# Reading an antibody interface: a Methylobacterium monooxygenase

The starting design is an antibody Fv modeled against an antibiotic biosynthesis monooxygenase from Methylobacterium. All structures and binding effects here are computed, and none has been tested experimentally.

Target: MAFGVLLYDRFETDPPGDEYASQSRALIKRVLSMPGAVSFMGYRSVSGSPNTISITEFKTLEDVQRAAASDELKAVFKAMEASGTKPTLLIMERSPLTPEPIKAPNA

Starting design: VH: EVKLVESGGGLVKPGGSLKLSCAASGFTVSKYEMSWVRQTADKRLEWVASIDAAGFIDYSGSVKGRFTISRDIARNILYLQMSSLRSEDTAMYYCARDSGTEWYIEHWGQGTLVTVSS VL: DVVVTQTPLSLPVSLGDQASISCRSSEVLLGSAGNIFLEWYLQKPGQSPKLLIYKASNRFPGVPDRFSGSGSGTDFTLKISRVEAEDLGVYYCFDDLPSSQKFGGGTKLEIK

Predicted starting complex, target first:
Amino acid sequence: MAFGVLLYDRFETDPPGDEYASQSRALIKRVLSMPGAVSFMGYRSVSGSPNTISITEFKTLEDVQRAAASDELKAVFKAMEASGTKPTLLIMERSPLTPEPIKAPNA
Amino acid sequence: EVKLVESGGGLVKPGGSLKLSCAASGFTVSKYEMSWVRQTADKRLEWVASIDAAGFIDYSGSVKGRFTISRDIARNILYLQMSSLRSEDTAMYYCARDSGTEWYIEHWGQGTLVTVSS
Amino acid sequence: DVVVTQTPLSLPVSLGDQASISCRSSEVLLGSAGNIFLEWYLQKPGQSPKLLIYKASNRFPGVPDRFSGSGSGTDFTLKISRVEAEDLGVYYCFDDLPSSQKFGGGTKLEIK
Repeated sequence: MAFGVLLYDRFETDPPGDEYASQSRALIKRVLSMPGAVSFMGYRSVSGSPNTISITEFKTLEDVQRAAASDELKAVFKAMEASGTKPTLLIMERSPLTPEPIKAPNA
Repeated sequence: EVKLVESGGGLVKPGGSLKLSCAASGFTVSKYEMSWVRQTADKRLEWVASIDAAGFIDYSGSVKGRFTISRDIARNILYLQMSSLRSEDTAMYYCARDSGTEWYIEHWGQGTLVTVSS
Repeated sequence: DVVVTQTPLSLPVSLGDQASISCRSSEVLLGSAGNIFLEWYLQKPGQSPKLLIYKASNRFPGVPDRFSGSGSGTDFTLKISRVEAEDLGVYYCFDDLPSSQKFGGGTKLEIK
């Protein structure tokens, strides 16, 4: 499995308004429509920049590379940049030392 | 108050064309995912097409290549241009808007009837 | 192509009965929180469809707690613990994944 990680700053109200939520849903829907997409998770920072991280799991490294090169996701990145959001994309795999999450004893 | 009002339905012969309109009020049409959903006489529902808040468009396989979803942002109208119409396209066509924060259709219009018959 | 199968197509009941409606998708809808894109709609006579359940199990605000949704993977169920007259109509499930966007065929809940 492999991951597409986006890091960016985005200014929004707290809680987010309907327009921001609808735009976020549109982007998530596009990412999840890519072949091999498994899941999506978003995080917001409580302490600094970048204030937003999203992590998309794919079945294979080839799947995330293909998705990142697709016209669909290139258009998503262009739309983000046009709205003033400057995302950084990292393509990542789980560490060989932690192929599965290591849980706390009482988790 | 969110309102969706469809118009432009009618009787058309197979192979013909028709353009449906959905006048939206209470929100800006470009800020939400908008959809067309149709219901045939046997009460089956079929999602037809969507245009999302980022401007991306999807079609069902049954209409892809024949129908075009679009919007006029200045007039706040959603359109469905239908071409190469077939008898199986006969249905009540609903305009629909998603929820801004969740994954479901929140608002439906009353529908406009399209009948494709020789 | 994704197929969504809903059973039964007609469900005659007496008021106060329990009712159960099944929805099966030919694709796996993931069963983790927030990743299940399965909705249930009710269309009463002469009305547009209305949302009952989203994300397989969450009731829309104002929906009575006698309605419950459950399921994961490919199989989902809507249950009505005690049918009331206002519950009559046609129920639809909807597979809202981008690769699908398919309604089930509908289940007419009617008085026997």

Numbering is sequential along each chain, and binder residues are marked VH or VL.

The Fv sits mainly on a target helix rich in positive charge. VH D98 forms a salt bridge with target R25, VH E33 with K29, and VH D52 and D58 with R30. VH W103 lies against target R25, I28 and K29, while VH F56 reaches from R30 to A75 and V76 on another helix. Each variant is made from, and compared with, the best so far, called the working design.

## 1. VH I57A and VH E102T

The short version for this pair: likely no change in binding. VH I57 only grazes target R30, and VH E102 makes a backbone hydrogen bond to target R25. Neither replacement keeps a steady contact, but new packing, including VH A54 against target V76, may compensate. The working design stays.

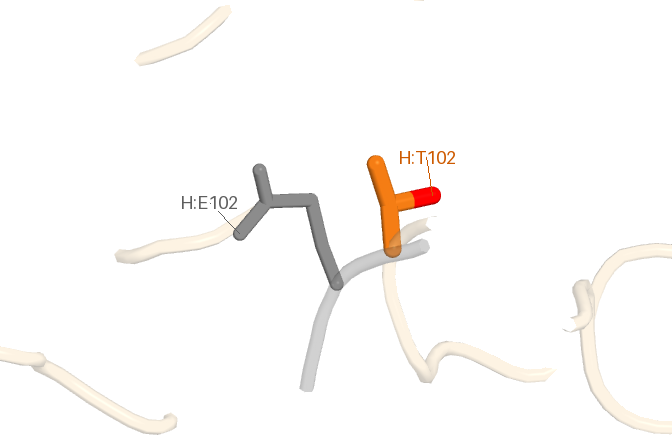
VH E102T, with no target residue near enough to draw; close-ups show old side chains gray, new ones orange and target residues blue. Here and below, any dashes link polar atoms that lie close in one sampled model; the text follows the consensus of the predictions, so the two can differ.

## 2. VH D52N and VL Q101R

For binding, this pair is predicted to be beneficial, and both mutations are kept. In CDR-H2, neutral VH N52 gives up the salt bridge to target R30 and only brushes A26. VL R101 brings positive charge near R30, where glutamine had no steady contact.

Neither change looks favorable locally. However, the pose shifts, letting VH K31 pair with target D18 and VH F56 pack against target L27, which may explain the gain.

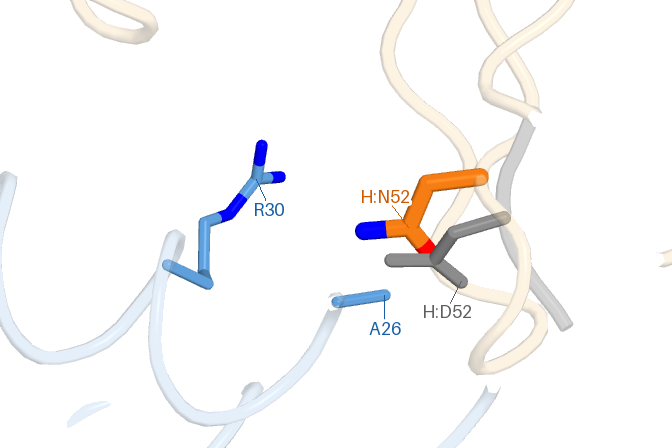
VH D52N with target A26 and R30.

## 3. VH F56R and VL R101I

Introducing these mutations sharply decreases predicted affinity, and no reliable pose emerges. VL I101 removes a like charge near target R30, but VH R56 puts one where phenylalanine packed against L27, R30 and V76. Arginine plausibly suits that largely nonpolar patch poorly, though the effects are not separated.

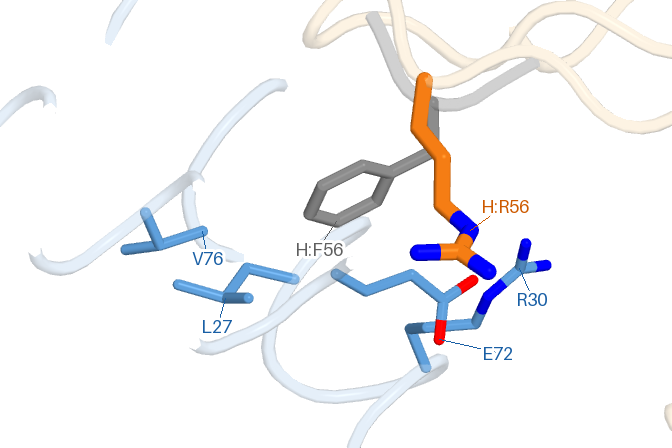
VH F56R, laid onto the earlier pose, with target L27, R30, E72 and V76.

## 4. VH E102G and VL P98R

Carrying these, the binder is expected to attach far less firmly, and the model cannot place it with confidence. In the working design, VH E102 makes a backbone hydrogen bond to target K29, and VL P98 rests on target S33. Glycine may loosen CDR-H3, while arginine adds bulk and positive charge near a basic helix.

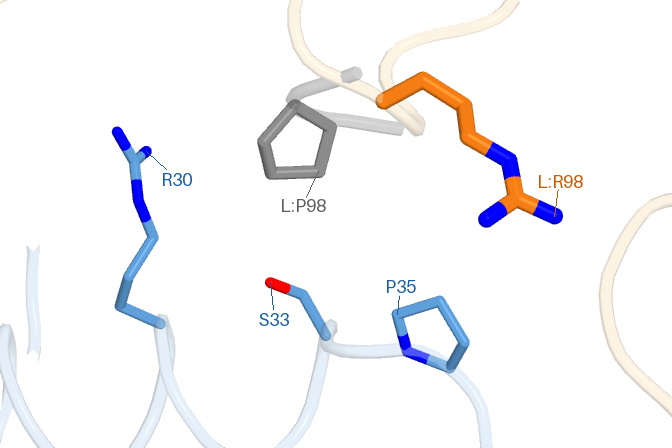
VL P98R, laid onto the earlier pose, with target R30, S33 and P35.

## 5. VH F56Y and VL S32T

This variant's predicted affinity is much lower than the working design's, with its pose left uncertain. Tyrosine adds a hydroxyl to the ring lying on target L27, R30 and V76. Threonine adds a methyl where VL S32 skims target A37. Either site could be short of room.

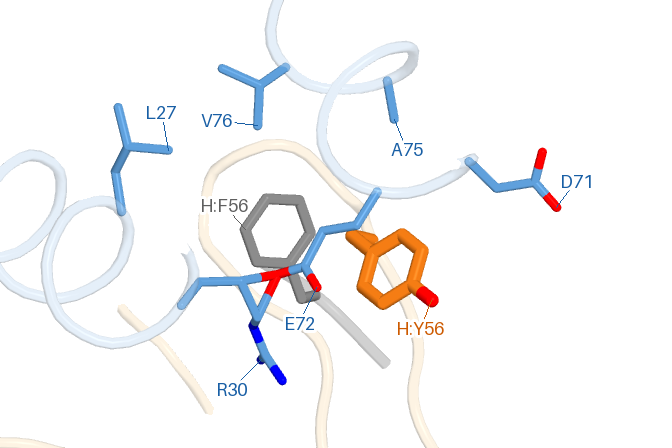
VH F56Y with target L27, R30, D71, E72, A75 and V76.

## 6. VL S32G

The S32G variant is predicted to outperform the working design, and replaces it. Serine's faint touch on target A37 disappears, and glycine makes no steady contact, so contacts do not explain the gain. Glycine's backbone freedom may help CDR-L1 settle beside the target loop.

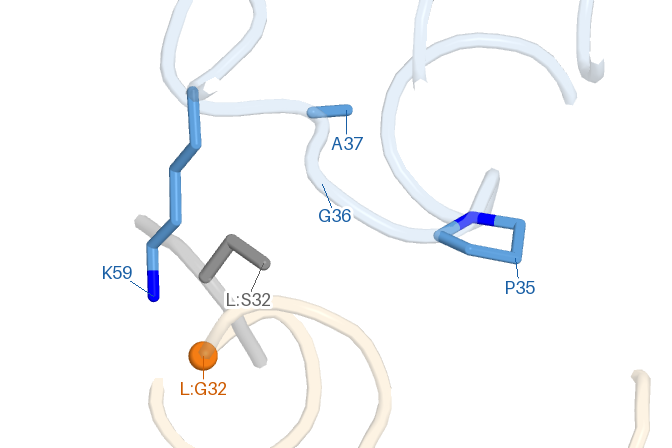
VL S32G with target P35, G36, A37 and K59.

## 7. VH A53R and VH F56I

The short version here: likely much worse binding, with no dependable pose. VH A53 rests on target S22, and VH F56 now spans target L27, R30, A75, V76 and A79. Arginine may crowd the first site, and isoleucine, though hydrophobic, lacks the ring's broad face for the second.

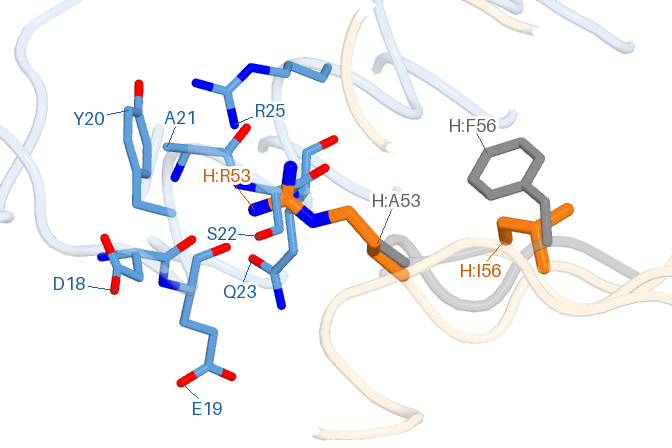
VH A53R and F56I, laid onto the earlier pose, with target D18 through Q23 and R25.

## 8. VH A53Y

For binding, A53Y is predicted to be detrimental. Tyrosine packs on target Q23 and A26 instead of S22, and the pose shifts. VH K31 loses its salt bridge to target D18, and VH F56 leaves target L27 and V76. Accommodating the larger side chain apparently costs better contacts elsewhere.

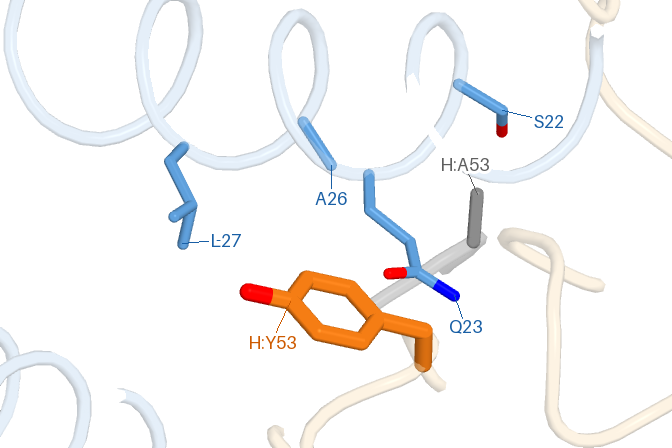
VH A53Y with target S22, Q23, A26 and L27.

## 9. VH E33D and VL I36P

Introducing this pair greatly reduces modeled affinity. Aspartate keeps the charge of VH E33 but is a carbon shorter: it loses the salt bridge to target K29 and merely grazes A26. VL position 36 has no steady contact before or after, yet proline could distort CDR-L1, so either mutation may be responsible.

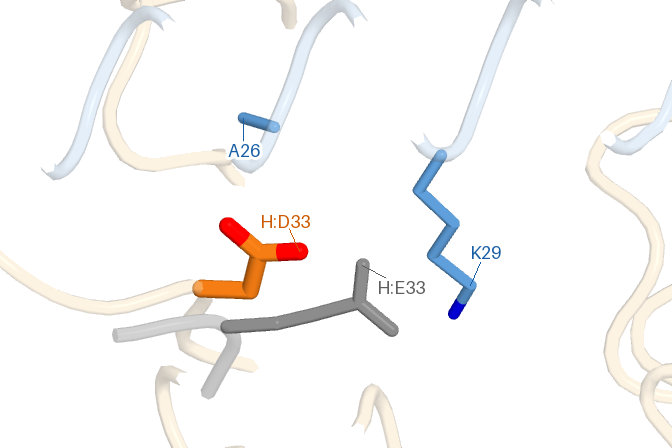
VH E33D with target A26 and K29.

## 10. VH A53N

Carrying A53N, the binder is predicted to hold much less firmly. Where alanine simply packed, asparagine hydrogen-bonds to target S22, including its backbone. But the pose moves, and the salt bridge from VH K31 to target D18 is lost again. The new bonds apparently do not repay that disturbance.

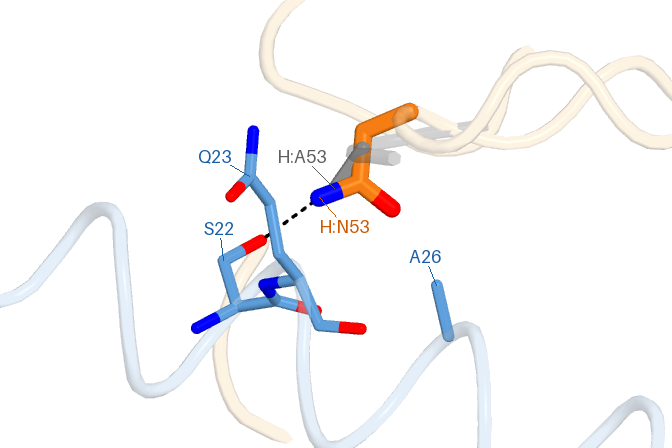
VH A53N with target S22, Q23 and A26.

## 11. VH A53S and VL D96E

This variant's affinity is computed to be lower than the working design's. VH S53 keeps alanine's packing on target S22, bonds to its backbone and also touches Q23. In CDR-L3, VL E96 retains aspartate's salt bridge to target K29. The contacts leave the decline unexplained, although alanine may simply fit best at VH 53.

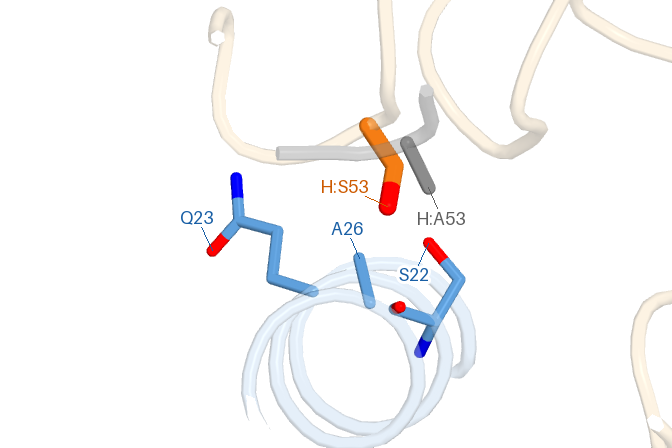
VH A53S with target S22, Q23 and A26.

## 12. VH D58E

The D58E variant is expected to underperform the working design. Both acids form a salt bridge with target R30, and VL R101 no longer sits near that like charge, so the contacts offer no clear cause. The longer side chain may hold the bridge in a poorer geometry.

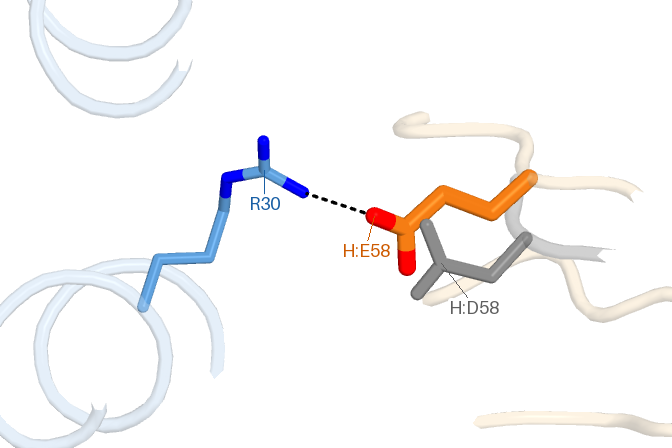
VH D58E with target R30.

## 13. VL L30G

The short version for L30G: likely better binding, and the mutation is carried forward. Leucine packs against target P35, whereas glycine has no steady contact. Losing packing does not explain a gain, but a more flexible CDR-L1 may meet the target loop more easily.

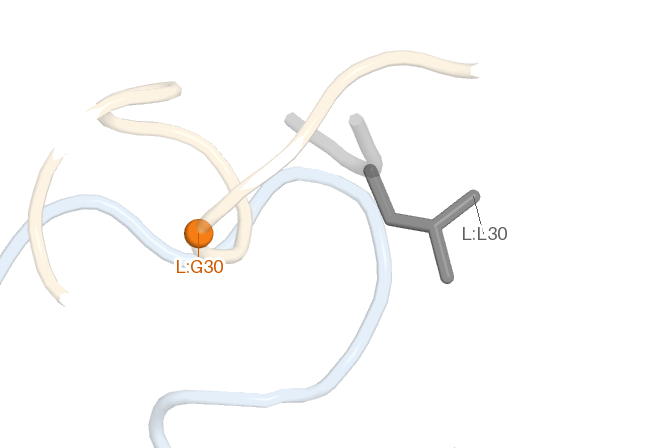
VL L30G, with the old binder laid onto the new pose and no target residue near enough to draw.

## 14. VL P98S

For binding, P98S is predicted to be unfavorable. Proline now packs against target K29, R30 and S33. Serine keeps R30 and hydrogen-bonds to S33, but gives up K29, and a backbone bond between VL A33 and target A37 disappears. Nonpolar packing seems more valuable here than added hydrogen bonds.

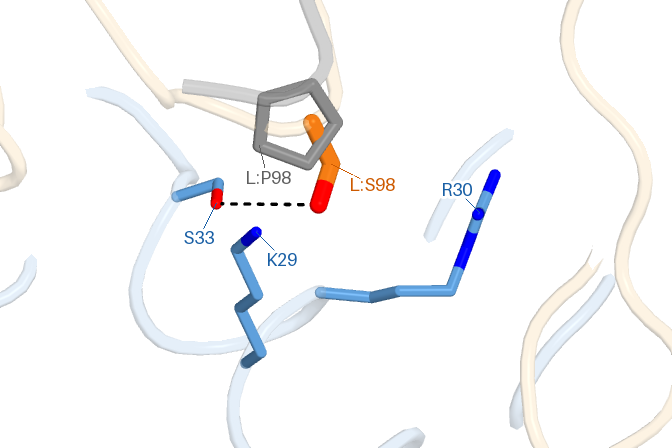
VL P98S with target K29, R30 and S33.

## 15. VL D96N

Introducing D96N leaves predicted affinity about the same, so it is not adopted. The salt bridge to target K29 becomes a hydrogen bond. A neutral partner appears sufficient, perhaps because VH E33 already offers that lysine a negative charge.

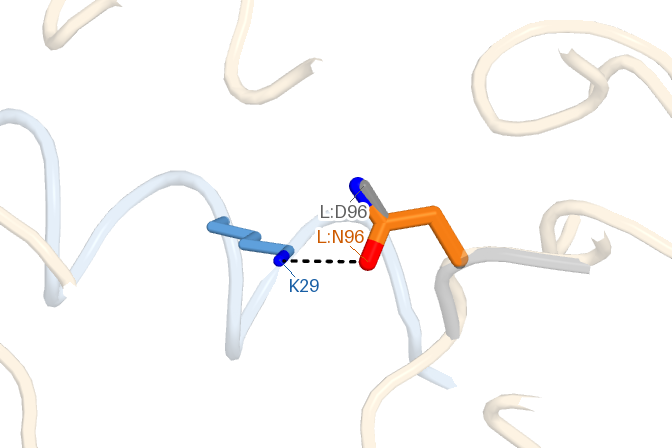
VL D96N with target K29.

## 16. VL D96N and VL P98V

Carrying both, the binder is predicted to attach more firmly, and both are kept. VL N96 again trades a salt bridge for a hydrogen bond to target K29. Valine preserves proline's packing on target K29, R30 and S33 and adds a backbone hydrogen bond to S33.

In CDR-L1, backbone bonding to target A37 passes from VL G32 and A33 to G31, and VL N35 bonds to the backbone of target L32. Since D96N alone is neutral, valine probably supplies the gain, at least alongside N96.

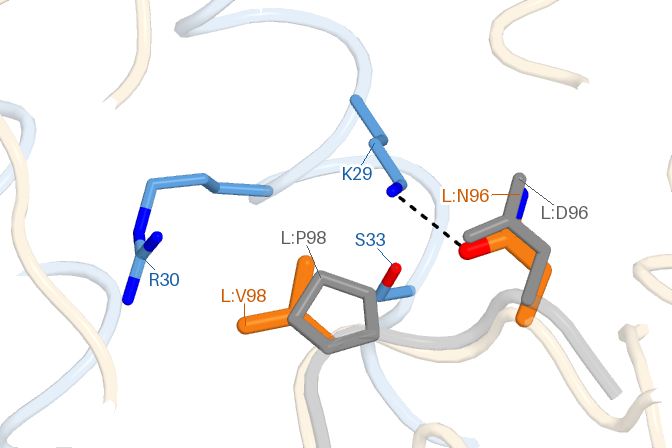
VL D96N and P98V with target K29, R30 and S33.

## The resulting design

The best design overall carries VH D52N and VL L30G, S32G, D96N, P98V and Q101R. Its interface is confidently modeled, and its predicted binding is far better than the starting design's.

Final design: VH: EVKLVESGGGLVKPGGSLKLSCAASGFTVSKYEMSWVRQTADKRLEWVASINAAGFIDYSGSVKGRFTISRDIARNILYLQMSSLRSEDTAMYYCARDSGTEWYIEHWGQGTLVTVSS VL: DVVVTQTPLSLPVSLGDQASISCRSSEVLGGGAGNIFLEWYLQKPGQSPKLLIYKASNRFPGVPDRFSGSGSGTDFTLKISRVEAEDLGVYYCFDNLVSSRKFGGGTKLEIK

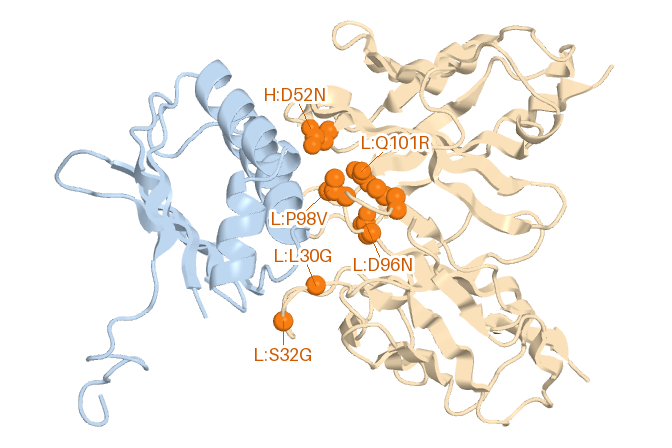
The final complex, with the target pale blue, the binder pale orange and side chains that differ from the start as orange spheres.

## What this target wants

The predictions favor acids of the right length facing the basic helix: glutamate at VH 33 for target K29 and aspartate at VH 58 for target R30. VH K31 pairs with target D18, while neutral asparagine serves at VL 96.

Hydrophobic packing comes from VH F56 on target L27, R30, A75, V76 and A79, from VH W103 and VL F37 around target K29 and L32, and from valine at VL 98. Alanine is favored at VH 53, as are glycines at VL 30 and 32 beside the target loop.

The models argue against larger or polar residues at VH 53 and against serine at VL 98. Replacing VH F56 also looks risky, although it was only tried alongside other mutations. Above all, they discourage adding a hydrogen bond at the expense of existing packing or salt bridges.